Q: The target is a bacterial DUF5655 domain-containing protein.

Target sequence: MADVKAETDKMIANLETATGKPFVEWLTLARSSGLDKHKAVVDWLKVEQGLTHGYANLVAHKTFGSDAGSNADDDLMKAMFAGPKSAMKPVYDRIAAILADLDGVEFAPKKGYVSFRRSKQFGLAQPSTRDRLDLGLVLKGVAPDGRLEAAGSFNAMVSHRVRLASADEVDAHVAAWLRQAWEAA

Starting binder: HITPEQMALIKAIYKAIEDIFNDIAHDFKLSEKESEELRSAFNKIAKQYDRLVRQYDRQLERENQ

Predicted starting complex, target first:
């Protein structure tokens, strides 16, 4: 995951340097073409804009292909923490920082929550109200313990919930529970 | 014998199923009974997926020896 992103970022920087045009302008230009197929956009960029195949492919991928999902992910994240729920973003960021140190974690934003996956889902984060982010965890066979509650009616896909009101509450206990769920995935 | 391409497909299908079940669990106010039924249905799928993953892992171990 990180190696692929770093290599993509290098290609973007190289495109910007080679052409003198910021990458966001390339995306805007590709979208303005009105073309809705990857190959059509690649051909258009090569023929009409003079890009090499590699650079045209990069721009088209970021416009439509697998990287179109990353633009949708950004929109989902923005909507998830919009308005009053913006107060819960620092809580989420602390969780994400802990997970960033774990190998093989995929962050999958959805409408209203982020799923955390390794080989399979081991948790999720849901900003349920302006004042509470619910961290769901898959911890099979683990007894509830203080803030680690049985999930109850919260979400059938997880076994436990930790209710979090502030970033400070994402502490060493939460980090240990996240690691434990990740280890089991 | 599961090919790497077939295993990738199996994983993609499982992710899609997780997403569907998550969306049902998130978007609907399920009763306790309905939540148990959802969990039970998902566990049956998860068991089959785990079996395929284990089969593939054993296959890879044999090929690397």
């Amino acid at each position: 995951m990180a190696d692929v992103k770093a290599e993509t970022d290098k290609m973007i920087a190289n495109l910007e340097t080679a052409t003198g045009k910021p990458f966001v302008e390339w995306l805007t230009l590709a979208r303005s073409s009105g073309l809705d197929k990857h190959k059509a956009v690649v051909d258009w960029l090569k023929v009409e804009q003079g890009l090499t195949h590699g650079y045209a492919n990069l721009v088209a991928h970021k416009t439509f292909g697998s990287d179109a999902g990353s633009n949708a992910d950004d929109d989902l994240m923005k909507a998830m923490f919009a308005g009053p729920k913006s107060a819960m973003k620092p809580v989420y960021d602390r969780i994400a920082a802990i997970l960033a140190d774990l190998d093989g974690v995929e962050f999958a934003p959805k409408k209203g929550y982020v799923s955390f996956r390794r080989s399979k889902q081991f948790g999720l984060a849901q900003p349920s109200t302006r004042d509470r982010l619910d961290l769901g965890l898959v911890l099979k066979g683990v007894a509830p313990d203080g803030r680690l509650e049985a999930a109850g009616s919260f979400n059938a896909m997880v076994s436990h919930r930790v209710r979090l009101a502030s970033a400070d509450e994402v502490d060493a206990h939460v980090a240990a529970w996240l690691r434990q769920a990740w280890e089991a995935a | 014998h599961i090919t790497p391409e077939q295993m990738a497909l199996i994983k993609a299908i499982y992710k899609a199923i997780e997403d569907i079940f998550n969306d049902i669990a998130h978007d609907f106010k399920l009763s306790e009974k309905e939540s148990e039924e959802l969990r039970s249905a998902f566990n049956k799928i998860a068991k089959q997926y785990d079996r395929l993953v284990r089969q593939y892992d054993r296959q890879l171990e044999r090929e690397n020896q």

The structures and binding effects discussed here all come from computation, and none from experiment.

The binder's Glu18 forms a salt bridge with target Arg117 and hydrogen-bonds to the Gln121 backbone, while its Asp23 grazes Tyr113. What do Glu18Ile and Asp23Glu do?

A: They are predicted to impair binding greatly, and no reliable pose emerges. Isoleucine can make neither polar contact, a plausible cause, though the substitutions are not separated.

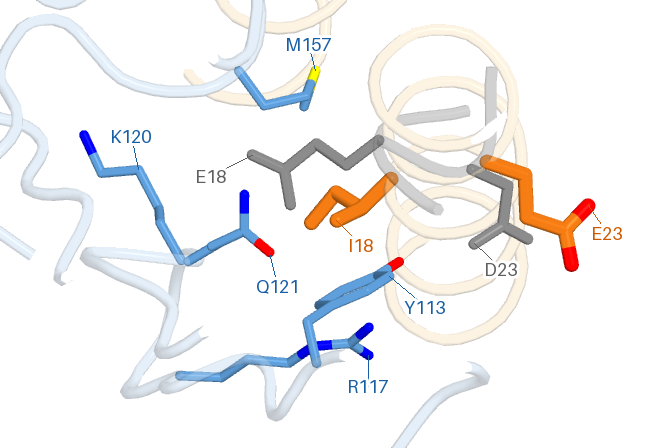
Glu18Ile and Asp23Glu near target Tyr113, Arg117 and Gln121, with old side chains gray, new ones orange and target residues blue. Each close-up shows one of several predicted models, with close polar atoms joined by dashes; a bond that most other predictions lack is treated as absent in the text.

Q: Binder Asn22 hydrogen-bonds to target Gln121 and lies against Met157. What about Asn22His?

A: This mutant is predicted to impair binding. Its placement is uncertain, so crowding by the larger ring is only a guess.

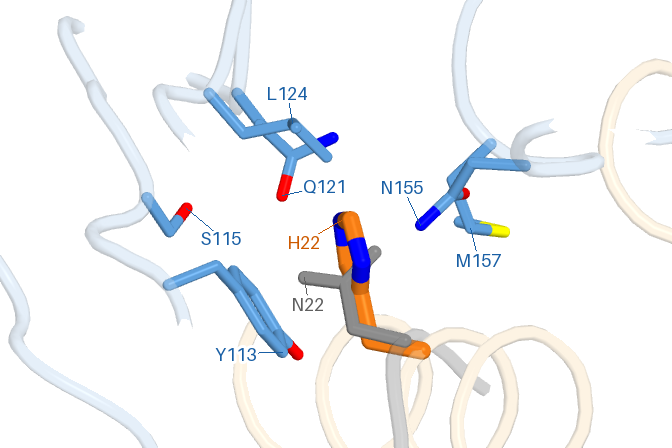
Asn22His with target Tyr113, Gln121 and Met157.

Q: Binder Lys15 pairs with target Glu106 and rests on Arg117, and binder His26 touches Tyr113. How do Lys15Tyr and His26Phe fare?

A: Together they are predicted to improve binding, and they enter the baseline. Tyr15 gives up the salt bridge but stays against target Arg117, hydrogen-bonding to it and the Ser119 backbone. Phe26 reaches target Tyr113, Leu124, Gln126, Phe154 and Asn155, a partly hydrophobic patch that probably suits a nonpolar ring. Either could supply the gain.

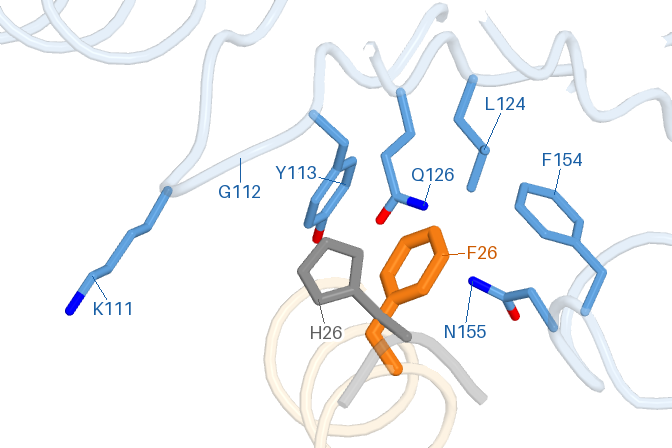
His26Phe with target Tyr113, Leu124, Gln126, Phe154 and Asn155.

Q: With those contacts in place, what follows from Tyr15His and Phe26Val in the binder?

A: The pair is predicted to impair binding severely. His15 retains only packing against target Arg117, and Val26 only against Tyr113. Both seem too short to replace the larger rings.

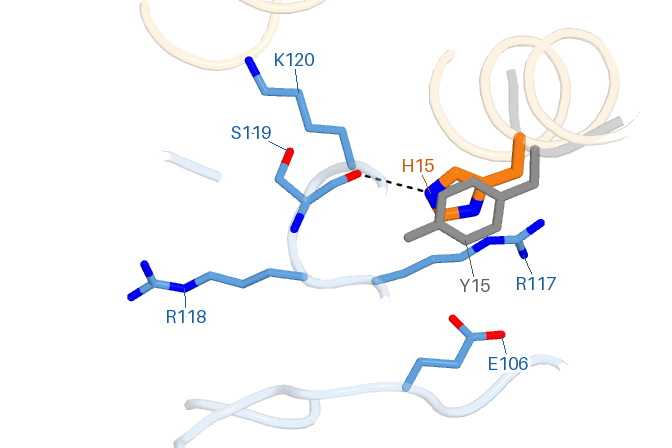
Tyr15His with target Arg117, Arg118 and Ser119.

Q: Binder Asp50 makes a salt bridge with target Lys120. What does Asp50Asn do?

A: It is predicted to impair binding sharply. Asn50 hardly reaches the lysine, and binder Asn22 loses a hydrogen bond to target Tyr113. Since asparagine is similar in size, the missing charge is the likely cause.

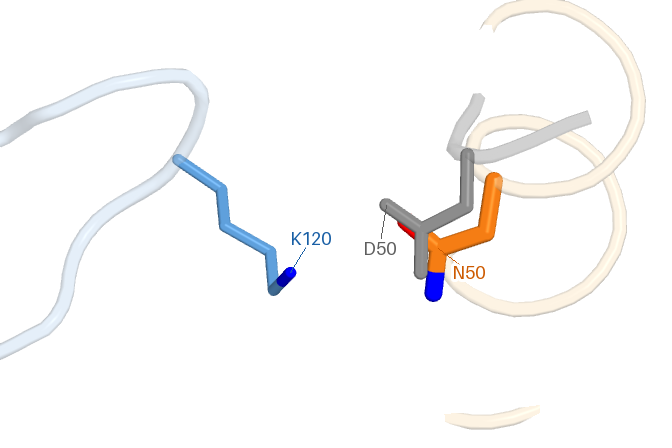
Asp50Asn with target Lys120.

Q: Binder Ala46, on the second helix, has no consistent target contact. And Ala46Glu?

A: This substitution is predicted to improve binding and joins the baseline. Glu46 bridges target Lys120 and Lys140, apparently supplying the reach and negative charge that these lysines favor.

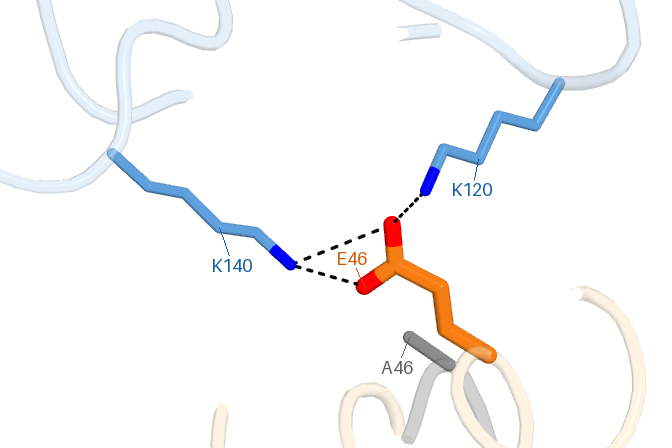
Ala46Glu with target Lys120 and Lys140.

Q: Binder Leu38 skims target Ala156, and binder Asn43 skims Lys140. What comes of Leu38Phe with Asn43Asp?

A: Predicted binding is essentially unchanged, so the baseline stays. Phe38 settles against target Ala156 and Met157, while Asp43 remains peripheral. Binder Asn22 loses hydrogen bonds to target Tyr113 and Asn155, perhaps offsetting the added packing.

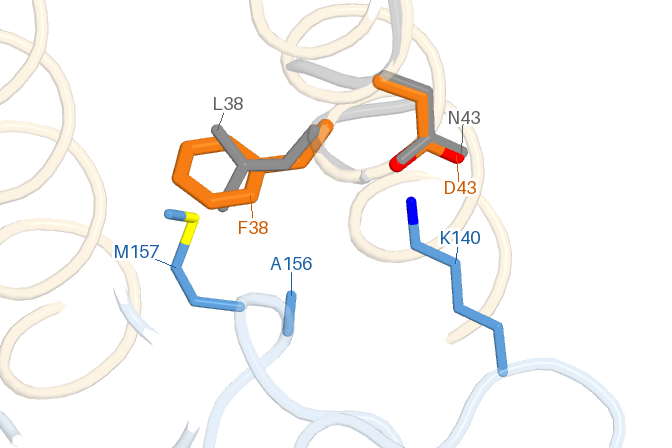
Leu38Phe and Asn43Asp with target Lys140, Ala156 and Met157, the old binder overlaid on the new pose.

Q: Binder Asp19 pairs with target Lys110 and Arg117, and binder Asn22 hydrogen-bonds to Tyr113, Gln121 and Asn155. What about Asp19Tyr with Asn22Thr?

A: Binding is predicted to stay about level, and neither is kept. Tyr19 lies against target Lys110 without salt bridges, and Thr22 preserves the Gln121 bond. The pose shifts, costing binder Tyr15 its hydrogen bonds, but new contacts, including binder Asp23 with target Tyr113, may compensate.

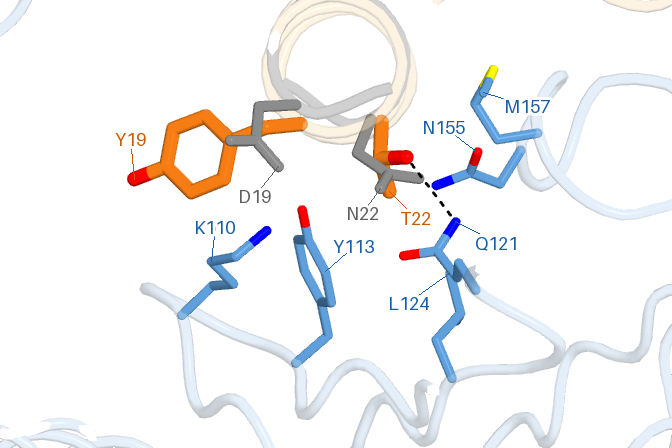
Asn22Thr and Asp19Tyr with target Lys110, Tyr113 and Gln121, the old binder overlaid on the new pose.

Q: Binder Asp27 makes no lasting target contact, and Leu38 only brushes target Ala156. How do Asp27Asn and Leu38Phe compare with the baseline?

A: They make little predicted difference and are left out. Asn27 stays clear of the target, while Phe38 again meets Ala156 and Met157. Binder Asn22 loses the same two bonds, suggesting the same trade.

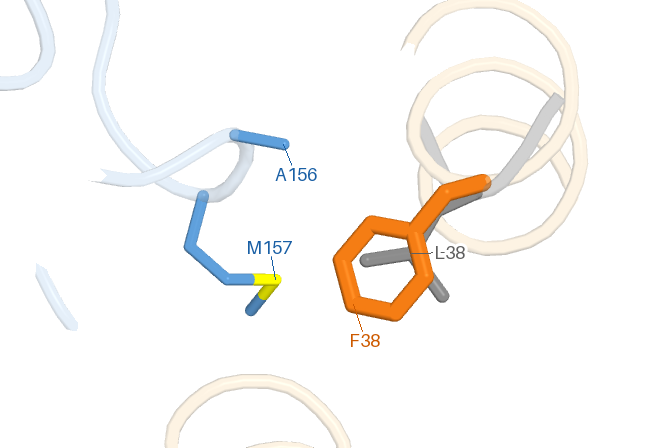
Leu38Phe with target Ala156 and Met157, the old binder overlaid on the new pose.

Q: Binder Glu18 pairs with target Arg117, and binder Ser35 grazes Ala156. What happens with Glu18Arg and Ser35Ala?

A: This mutant is predicted to impair binding greatly. Arg18 merely rests on target Gln121, and binder Glu46 loses its bridge to Lys120. Ala35 remains marginal, so losing the acid beside target Arg117 is the likelier cause.

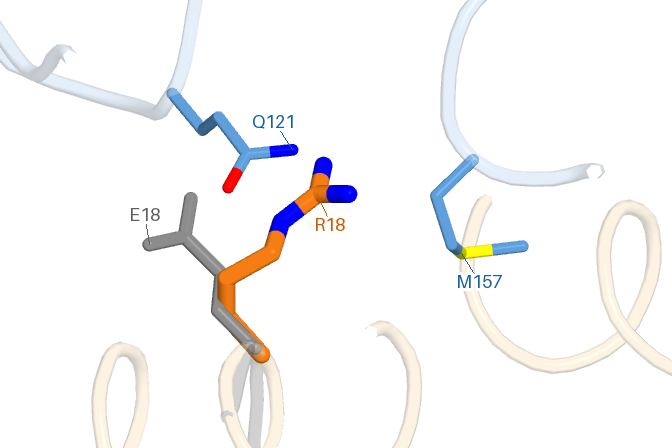
Glu18Arg with target Gln121 and Met157, the old binder overlaid on the new pose.

Q: Binder Ala25 touches target Asn155, and binder Arg39 now has little contact with Ala156. What do Ala25His and Arg39Ile bring?

A: They are predicted to improve binding, and both are carried forward. His25 covers target Asn155 and Ala156, while Ile39 covers Ala156 and Met157. Closer packing around this loop probably helps, though neither substitution can be credited alone.

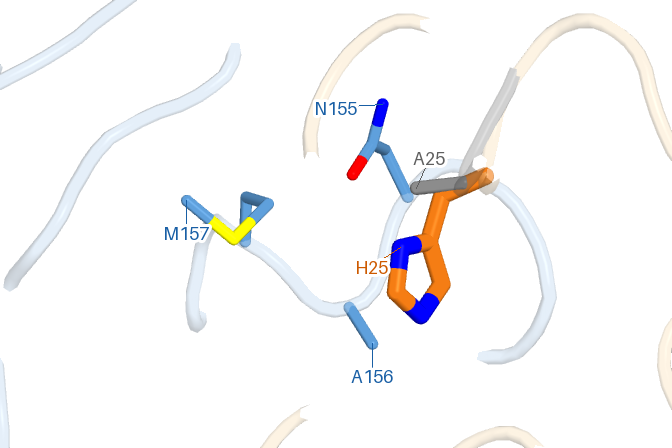
Ala25His with target Asn155, Ala156 and Met157.

Q: Binder Phe26 occupies the patch around target Tyr113, Leu124 and Phe154. What does Phe26Ile do?

A: On its own, it is predicted to impair binding heavily. Ile26 touches only target Tyr113. Hydrophobicity seems insufficient without the ring's reach and flat face.

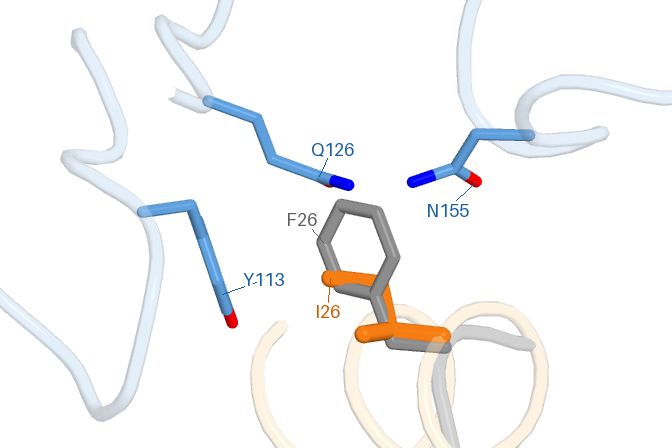
Phe26Ile with target Tyr113, Gln126 and Asn155.

Q: Binder Tyr15 hydrogen-bonds along target Arg117 to Ser119, and binder Asn22 bonds to Tyr113 and Gln121. What about Tyr15His with Asn22Leu?

A: The combination is predicted to impair binding greatly. Both sets of hydrogen bonds disappear, as does binder Glu18's salt bridge. Leu22 packs against target Tyr113, Gln121 and Met157, which apparently cannot make up for the polar losses.

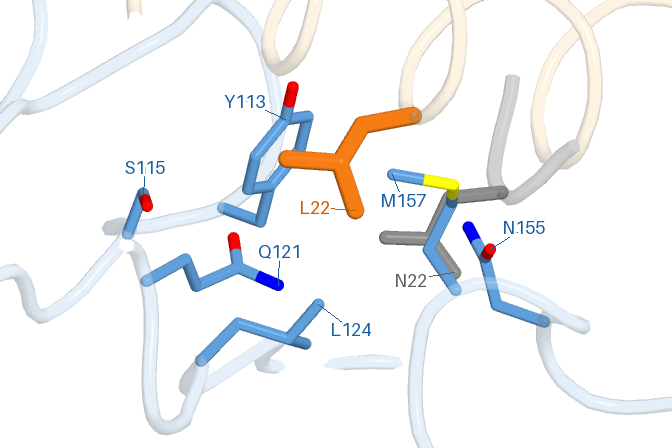
Asn22Leu with target Tyr113, Gln121 and Met157.

Q: Binder His25 lies on target Asn155 and Ala156, with Phe26 in the neighboring patch. How do His25Ala and Phe26His fare?

A: They are predicted to impair binding markedly. The pose moves, and Ala25 scarcely touches the loop. His26 contacts target Tyr113 and hydrogen-bonds to Gln126 but misses Leu124 and Phe154, suggesting that a smaller, polar ring fits poorly.

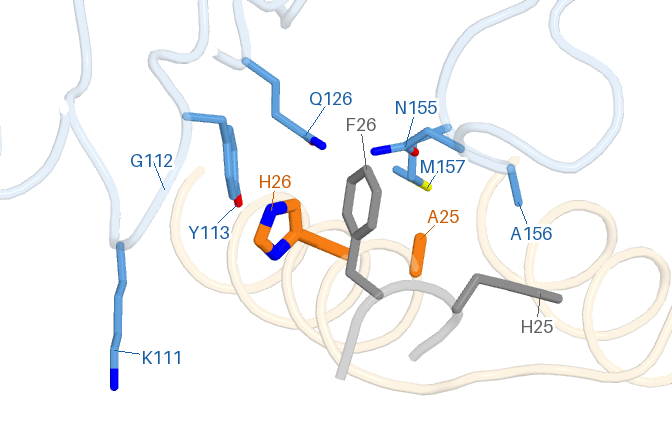
Phe26His and His25Ala with target Tyr113, Gln126, Asn155 and Ala156.

Q: Binder Tyr15 runs along target Arg117 to Ser119, and binder His25 covers Asn155 and Ala156. And Tyr15Leu with His25Thr?

A: This pair is predicted to impair binding severely. Leu15 keeps only packing against target Arg117, while Thr25 exchanges its packing for a hydrogen bond to Asn155. Tyrosine's length and hydroxyl may be missed, though both substitutions could contribute.

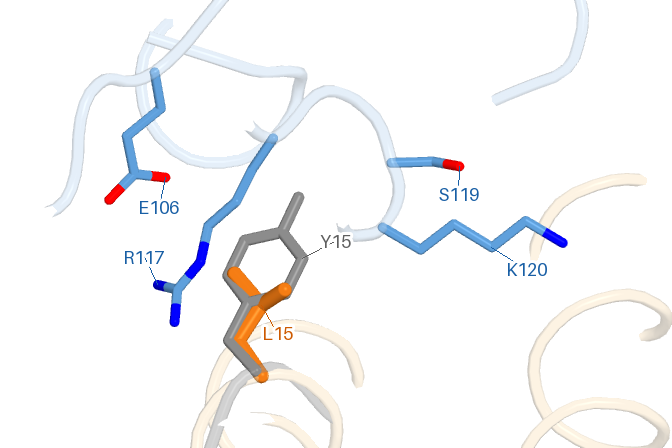
Tyr15Leu with target Arg117 and Ser119, the old binder overlaid on the new pose.

Q: Binder Glu18 engages target Arg117 and Gln121, and Phe26 spans the Tyr113 patch. What follows from Glu18Phe and Phe26Leu?

A: They are predicted to impair binding greatly. Phe18 lies against target Gln121 and Met157 without polar bonds, and Leu26 reaches only Tyr113. Two likely anchors are lost at once.

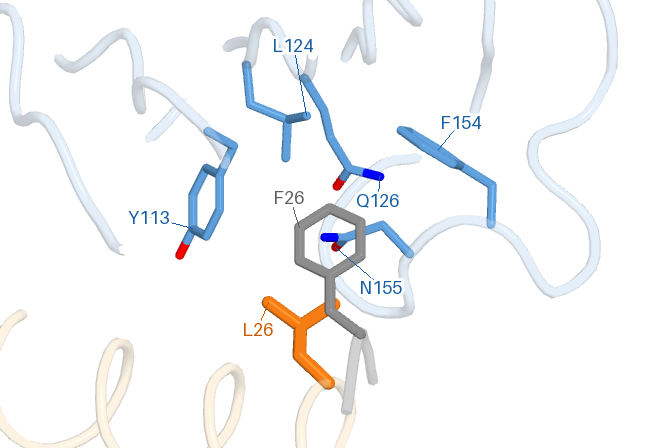
Phe26Leu with target Tyr113, Leu124 and Phe154.

Q: Binder Asn22 bonds to target Tyr113 and Gln121, one helical turn from Phe26 and its patch. What about Asn22Tyr with Phe26Leu?

A: This mutant is predicted to impair binding sharply, with no dependable pose. Tyrosine may crowd position 22, as suspected for histidine, but there are no trustworthy contacts to confirm it.

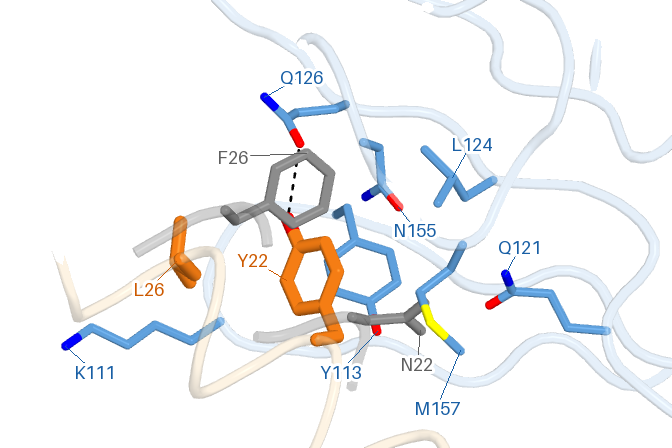
Asn22Tyr and Phe26Leu with target Tyr113, Gln121 and Leu124.

Q: Binder Phe21 rests on target Met157, and Phe26 on the Tyr113 patch. What do Phe21Met and Phe26Leu do?

A: They are predicted to impair binding. Met21 maintains the Met157 contact, while Leu26 touches target Tyr113, Gln126 and Asn155 but misses Leu124 and Phe154. Retaining more of the patch may explain why the loss is milder than in the other Leu26 mutants.

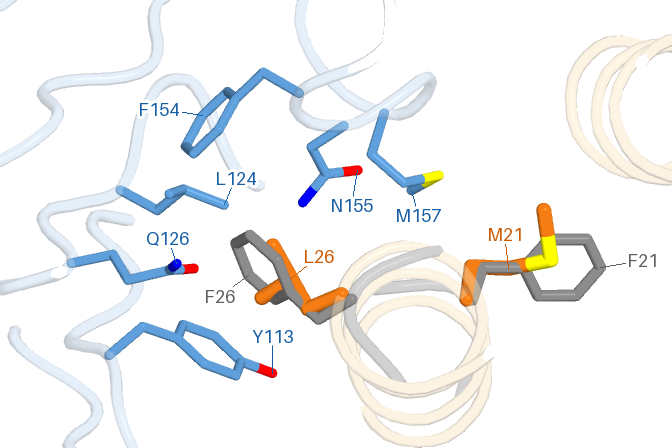
Phe26Leu and Phe21Met with target Tyr113, Leu124, Phe154 and Met157.

Q: Which design comes out best?

A: The baseline carrying Lys15Tyr, Ala25His, His26Phe, Arg39Ile and Ala46Glu. It is predicted to improve binding greatly over the start, with a confidently modelled interface.

Final binder: HITPEQMALIKAIYYAIEDIFNDIHFDFKLSEKESEELISAFNKIEKQYDRLVRQYDRQLERENQ

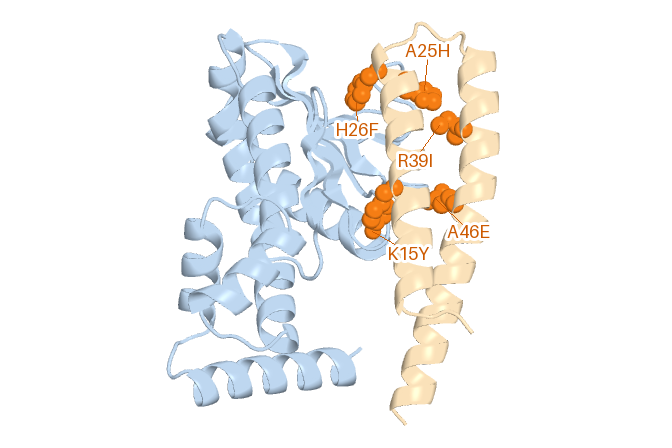
The final complex, with the target pale blue, the binder pale orange and side chains that differ from the start as orange spheres.

Q: What does this target want from a binder?

A: The predictions favor acids facing its basic residues: binder Glu18 against target Arg117, Glu46 against Lys120 and Lys140, and Asp50 against Lys120. They favor phenylalanine at binder position 26, reaching target Tyr113, Leu124 and Phe154, and tyrosine at 15, along Arg117 to Ser119, although position 15 never changes alone.

Binder position 22 appears to suit a small polar side chain that bonds to target Gln121. Binder His25 and Ile39 are favored as a pair around target Asn155 to Met157, where binder Phe21 and Phe42 also pack. Binder Asp19 seems replaceable, at least alongside Thr22, and phenylalanine at 38 brings no net predicted gain.

The predictions argue against removing the negative charge at binder position 18 or 50, putting a bulky ring at 22, or using a smaller side chain at 15 or 26.